# Nanobody variants against AF_1994

AF_1994 is an uncharacterized protein from Archaeoglobus fulgidus. The site considered here is made mostly of helices and loops, with aromatic and aliphatic side chains set among acidic ones.

Target sequence: SVTVGHTTVYYTNVPDAKAEVLAGYLQEEFGFTSDTDILLSMSGNEYEVRIPSSYSSPSEVEESFKVYFALLASRVSEEVFFGSPVKLVLVTHQNDELFAVKNQYSFEKAGRVFVYFKGVDREQAFNLANYLESLVGENYDWDVIFEQSEGVYHVVPFVGINDASELTPEMENSYQSMATELEDVLGGDVVVHLVNFEGYEVAAFEG

Starting nanobody (VHH) sequence: QGQLVESGGGLVQPGGSLRLSCADAGDPFSSYWMAWYRQAPGKERELVARITNGDSTNYADFVKGRFTISRDNAKSTLYLQMNSLKPEDTAMYYCARVQYPSNRFTTDGWGQGTRVTVSA

Predicted structure:
């Protein structure tokens, strides 16, 4: 096993250095203050990471946490395992499975802007991340999904409103400007889709 | 600016009140919720209250009815009004930017916090 702070990773047939990076990554991500045991295994080319929680049943796991956990799988894949397939499993303290996700996206970042992308090249994801970072700086994390479908770039920032009734004129103006500017940045047609933290779309803006 | 700055803590008798403040520059893209967390000695950090950019609020069960989270957009300031304080409320209090409102995590940076002590 390997320990960083309160996070201990138990592993077999995985390099010590990767297990240590995972322990450090999860310690920082979750901020564990109590000793926490992570199980790391590999089957074929897929890493499985079992993360314990105080949830007692699947119905206790909030939709917003499931969205977060799914994005985390993509970050762990890229940041710890160099893009290898990753399955994250949320478990009880008795190691009973509550919820599992696999990485769905590649991942790129600029400062605290996190871009999860599929169907676009890494250079475009990098350009998007840098553009967004220039707007918000390093003040807070921002998760953004980035995909291409039928010749259109879809940029999907997660936002801290529950539904369209909370959308302000200032947000509308800001996101409309963003959608327009992104057509230059990305070199094509753009739609910006705002989603709440449960993954539901609350607004869309065409470039 | 990376860290939020909390203020307004202090020593108060049981039944007393305090108003905590947190300076925040705001976010025209509404990319996070604002929240207050607390951490008592030997305990895990726990969510106290959270507020969306649209002023929808949510409170932990242990503080419901006694505390009120609010925001003043003109002053770019988040508040926690704490009434009917109990010794059990003694803790370090932190404001935070949160993206996935759950008791299980925050990836936002923590400020230095402001101490609240409730004792006779």
């Amino acid at each position: 096993s390997v320990t960083v702070g309160h996070t201990t990773v138990y592993y077999t047939n995985v390099p010590d250095a990767k297990a240590e990076v995972l322990a450090g990554y999860l310690q920082e991500e979750f901020g564990f203050t109590s000793d926490t045991d992570i199980l790391l295994s590999m089957s074929g080319n897929e890493y499985e990471v079992r993360i314990p929680s105080s949830y007692s049943s699947p119905s206790e796991v909030e939709e917003s946490f499931k969205v977060y956990f799914a994005l985390l799988a993509s970050r762990v894949s890229e940041e710890v395992f160099f893009g290898s397939p990753v399955k994250l499993v949320l478990v009880t303290h008795q190691n009973d499975e509550l919820f599992a996700v696999k990485n769905q996206y590649s991942f790129e970042k600029a400062g605290r802007v996190f871009v999860y992308f599929k169907g676009v090249d890494r250079e475009q994801a990098f350009n998007l991340a840098n553009y967004l970072e220039s707007l918000v700086g390093e003040n807070y994390d921002w998760d953004v999904i980035f995909e291409q479908s039928e010749g259109v770039y879809h940029v999907v920032p997660f936002v801290g409103i529950n539904d369209a009734s909370e959308l302000t004129p200032e947000m509308e103006n800001s996101y409309q400007s963003m959608a327009t500017e992104l057509e230059d940045v990305l070199g094509g047609d753009v739609v910006v889709h705002l989603v709440n933290f449960e993954g539901y779309e609350v607004a869309a803006f065409e470039g | 600016q990376g860290q939020l700055v909390e203020s307004g803590g202090g020593l108060v008798q049981p039944g007393g009140s305090l108003r905590l403040s947190c300076a925040d520059a705001g976010d025209p893209f509404s990319s996070y919720w604002m929240a207050w967390y607390r951490q008592a000695p030997g305990k895990e950090r726990e969510l106290v209250a959270r507020i969306t950019n649209g002023d929808s609020t949510n409170y932990a069960d242990f503080v419901k009815g006694r505390f009120t989270i609010s925001r003043d957009n003109a002053k770019s300031t988040l508040y926690l009004q704490m009434n009917s304080l109990k010794p059990e409320d003694t803790a370090m209090y932190y404001c935070a930017r949160v993206q996935y409102p759950s008791n299980r995590f925050t990836t936002d940076g923590w400020g230095q916090g402001t101490r609240v002590t409730v004792s006779a």

Numbering is sequential along each chain and follows no antibody scheme. All structures and outcomes here are computed, and none has been measured in the laboratory. Each trial modifies the incumbent, the best design so far, and is compared with it.

## Trial 1: Gln99Trp

Binder Gln99, in CDR3, hydrogen-bonds to the backbone of target Asp141 and rests against that residue and Phe197. With tryptophan here, the modelled interaction gets far weaker, and the starting design remains the incumbent. No reliable pose emerges, but the rigid indole may be too bulky for the space.

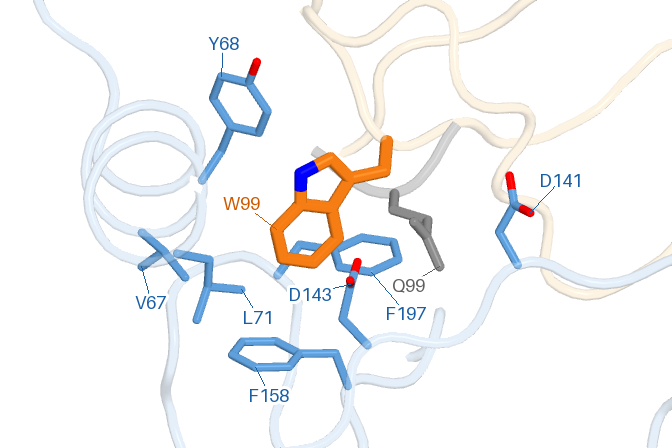
Gln99Trp, with the old side chain in gray, the new one in orange, and target residues including Asp141, Asp143 and Phe197 in blue. Here and below, any dashes link polar atoms that lie close in one sampled model; some don't hold up in repeat predictions, and the text doesn't count them.

## Trial 2: Gln99Tyr

The same glutamine, beside target Asp141 and Phe197, becomes tyrosine. The predicted effect is strongly negative, so the mutation is dropped. Its contacts are uncertain, though two poor results with aromatics suggest that the position needs a slimmer, more flexible side chain.

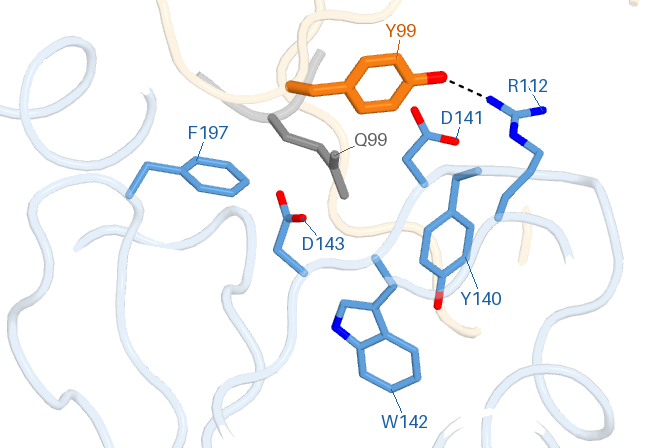
Gln99Tyr, with target residues including Tyr140, Asp141, Asp143 and Phe197.

## Trial 3: Tyr32Lys

Lysine replaces binder Tyr32, a CDR1 residue that lies against target Tyr140. This variant is expected to be a much weaker binder and is set aside. The complex cannot be modelled with confidence; loss of the aromatic contact is one plausible cause.

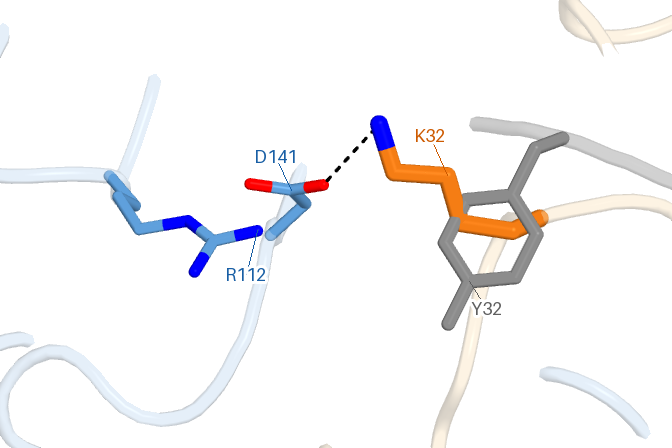
Tyr32Lys near target Arg112 and Asp141, with the old binder superimposed on the new pose.

## Trial 4: Gln99Arg

Binder Gln99, still touching target Asp141 and Phe197, changes to arginine. The modelled interaction gets far stronger, and this variant becomes the incumbent.

Arg99 keeps both packing contacts and forms salt bridges with target Asp141 and Asp143. Next door, binder Tyr100 gains contact with target Ser64, Val67 and Leu71, although binder Asp108 loses its salt bridge to target Arg112. Arginine probably suits the position because its flexible stem fits where the rings do not, while its positive tip reaches the acids.

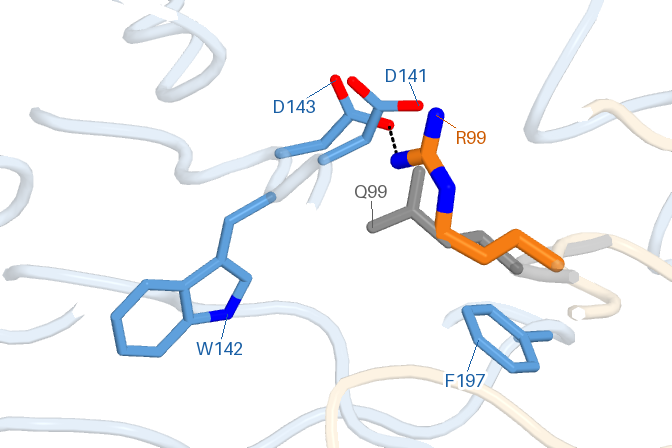
Gln99Arg beside target Asp141, Trp142, Asp143 and Phe197.

## Trial 5: Ser31Phe

In CDR1, binder Ser31 sits against target Tyr140 and Trp142. Changing it to phenylalanine has a large negative predicted effect, and serine stays. There is no dependable pose to inspect, but the space may be too tight for a ring, even among aromatic neighbors.

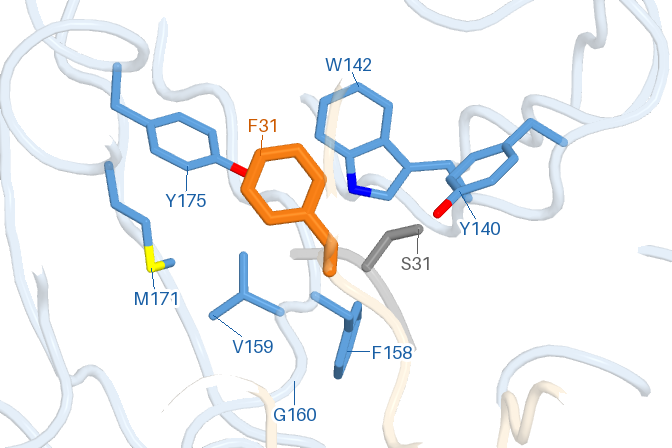
Ser31Phe, with target residues including Tyr140, Trp142, Met171 and Tyr175.

## Trial 6: Val98Lys

Binder Val98, in CDR3, only grazes target Phe197 and is changed to lysine. The result is expected to be a far weaker binder, so the incumbent stands. The pose is unreliable, and so slight an original contact does not explain the loss. Valine may instead help support the loop.

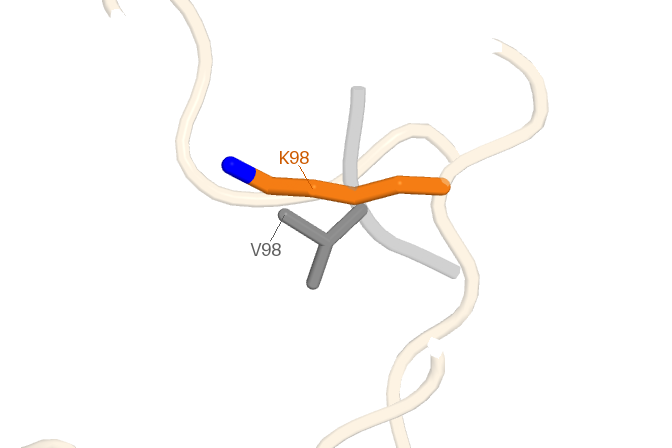
Val98Lys, with the old binder superimposed on the new pose and no target residue near enough to draw.

## Trial 7: Val98Thr

Threonine now replaces the same valine at the edge of target Phe197. Again the modelled interaction gets much weaker, and valine is retained. No trustworthy pose results. Since threonine nearly matches valine in shape, the loop may depend on a nonpolar side chain here, which would also fit the lysine result.

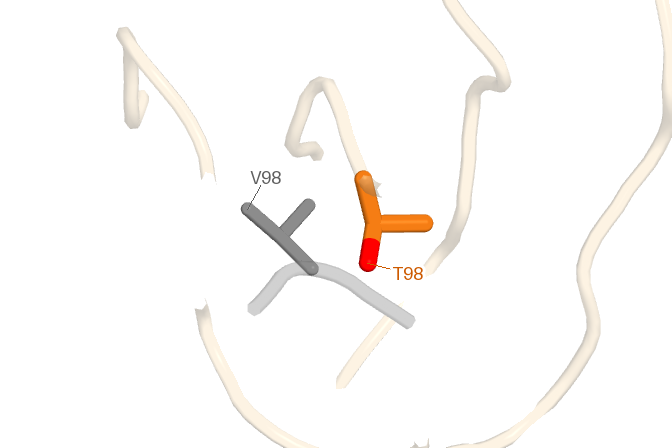
Val98Thr, with no target residue close enough to show.

## Trial 8: Phe29Val

Binder Phe29, in CDR1, nestles among target Leu135, Val136, Trp142, Ser174, Tyr175 and Met178, and its backbone hydrogen-bonds to Tyr175. With valine in its place the predicted effect is negative, and phenylalanine is kept.

Val29 touches only target Tyr140. Binder Ser30 loses its contacts with target Gly160 and Met171, and binder Asp27 loses its hydrogen bond to Tyr140. New hydrogen bonds appear elsewhere, but apparently cannot make up for leaving this largely hydrophobic pocket.

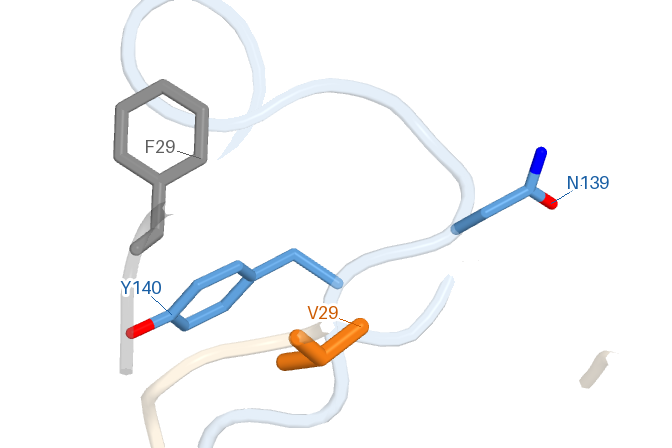
Phe29Val near target Asn139 and Tyr140, with the old binder superimposed on the new pose.

## Trial 9: Gly109His

Histidine replaces binder Gly109, a CDR3 residue with no lasting target contact. The variant is expected to be a stronger binder and takes over as the incumbent, carrying Arg99 with it.

His109 lies against target Arg112 and hydrogen-bonds to it. Binder Ser30 and Trp33 gain hydrogen bonds to target Tyr140 and Gly160, respectively, and binder Asp108 no longer sits close to the like-charged target Asp141. Both the added contacts and the reduced repulsion may contribute.

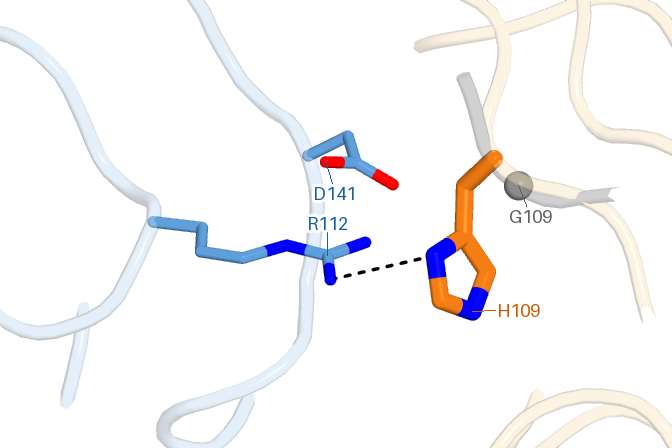
Gly109His beside target Arg112 and Asp141.

## Trial 10: Pro101Trp and Arg104Leu

Two CDR3 residues change together, Pro101 to tryptophan and Arg104 to leucine. The proline touches target Ser64 and Phe197, with a backbone hydrogen bond to Ser64. The arginine hydrogen-bonds to target Ser54, lies along Tyr55 and forms a salt bridge with Glu60. The modelled interaction gets far weaker, and neither mutation is kept.

Trp101 contacts target Tyr55, Glu62 and Phe65, while Leu104 finds no stable partner. Losing proline's rigidity or arginine's polar network could be responsible, but the trial cannot separate them.

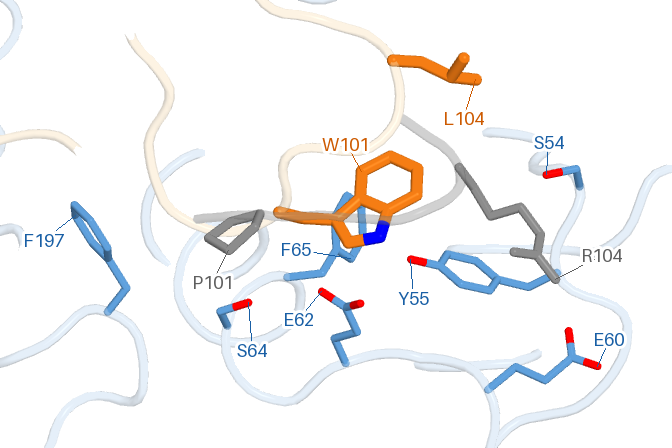
Pro101Trp and Arg104Leu, with target residues including Ser54, Tyr55, Glu60, Ser64 and Phe65.

## Trial 11: Phe105Arg

Binder Phe105, in CDR3, is surrounded by target Phe30, Phe32, Ser53, Tyr55, Phe65 and Leu90. Substituting arginine has a negative predicted effect and leaves the incumbent in place.

Arg105 forms a salt bridge with target Glu29, hydrogen-bonds to Tyr68 and still touches Phe65, but gives up the rest of the pocket. The new charge pair seems to be worth less than a buried aromatic ring.

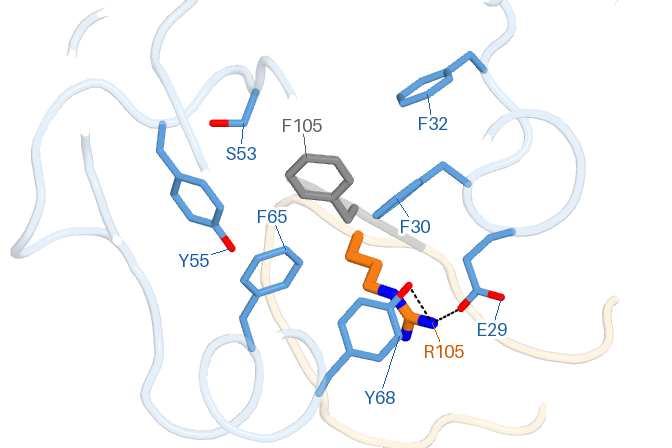
Phe105Arg, with target residues including Glu29, Phe30, Phe32, Phe65 and Tyr68.

## Trial 12: Ser102Asn

Binder Ser102, also in CDR3, hydrogen-bonds to target Tyr55 and Glu62 and touches Phe65. The asparagine variant is expected to be a weaker binder and is not carried forward. Asn102 keeps the Phe65 contact but makes neither hydrogen bond, suggesting that the longer amide cannot reproduce the hydroxyl's geometry.

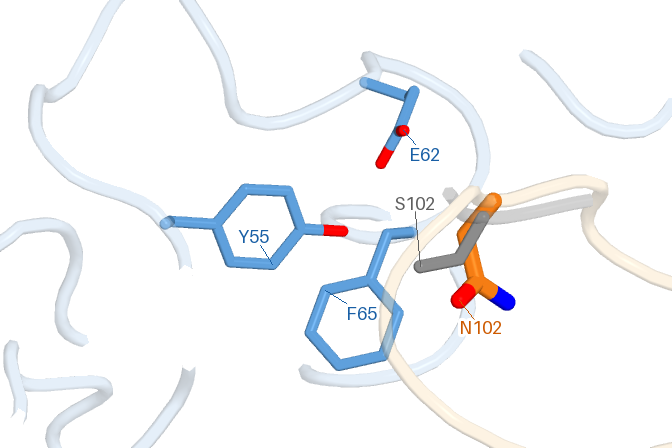
Ser102Asn beside target Tyr55, Glu62 and Phe65.

## Trial 13: Trp33Tyr and Asn53Ser

Binder Trp33 in CDR1 becomes tyrosine, and binder Asn53 in CDR2 becomes serine. Both original residues touch target Gly160 and hydrogen-bond to its backbone, and the tryptophan also meets target Phe197. The modelled interaction gets slightly stronger, so both mutations join the incumbent.

Tyr33 preserves the packing and trades its Gly160 hydrogen bond for one to target Asn162. Binder Ser53 no longer packs against Gly160 but keeps the backbone-to-backbone bond, which needs no particular side chain. The Asn162 bond may help, though neither mutation can be credited alone.

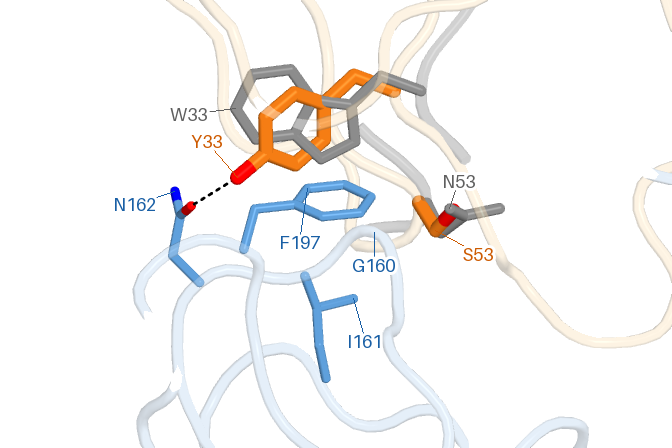
Trp33Tyr and Asn53Ser, with target Gly160, Ile161, Asn162 and Phe197.

## Trial 14: Thr106Tyr

Tyrosine replaces binder Thr106, a CDR3 residue in marginal contact with target Phe30. The predicted effect is about neutral, and the incumbent is unchanged. Tyr106 makes no persistent target contact, so its ring probably adds little to the interface.

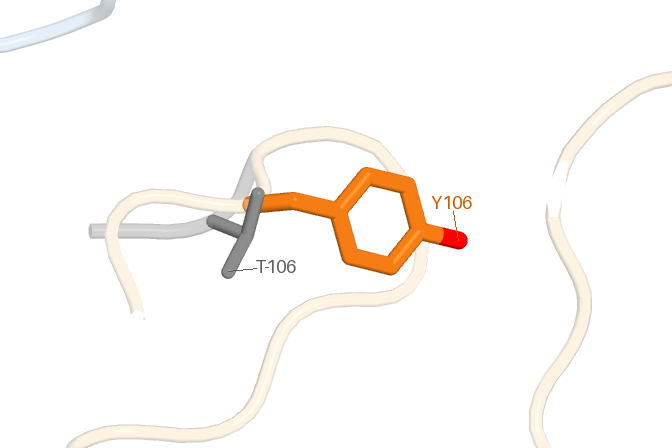
Thr106Tyr, with no target residue near enough to appear.

## The resulting design

The best design overall comes from trial 13 and carries Trp33Tyr, Asn53Ser, Gln99Arg and Gly109His. It is expected to be a far stronger binder than the start, and its interface is modelled with confidence.

Final sequence: QGQLVESGGGLVQPGGSLRLSCADAGDPFSSYYMAWYRQAPGKERELVARITSGDSTNYADFVKGRFTISRDNAKSTLYLQMNSLKPEDTAMYYCARVRYPSNRFTTDHWGQGTRVTVSA

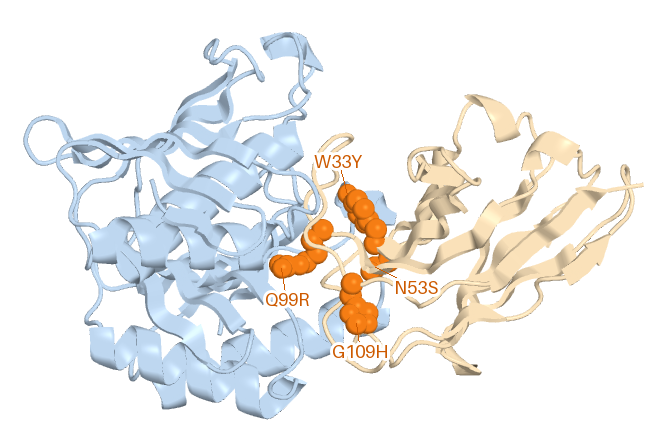
The whole final complex, with the target in pale blue, the binder in pale orange, and side chains that differ from the start as orange spheres.

## What this target wants from a binder

The predictions favor aromatic anchors at binder positions 29 and 105, where phenylalanines fill separate hydrophobic pockets. They strongly favor arginine at 99, which in the final model pairs with target Asp143 and lies against Asp141 and Phe197. Binder Tyr100 also makes broad contact, although no trial varies it.

Around these, the models prefer precisely placed polar groups on the binder: Ser102 toward target Tyr55 and Glu62, and His109 toward target Arg112. Keeping binder Pro101 and Arg104 is supported only as a pair, as is the small predicted gain from binder Tyr33 and Ser53.

On the binder, the predictions argue against bulky rings at 31 or 99, a small side chain at 29, lysine at 32, arginine at 105, and polar replacements for Val98, even though it hardly meets the target. Added positive charge appears to help where it reaches the target's acids without sacrificing existing packing.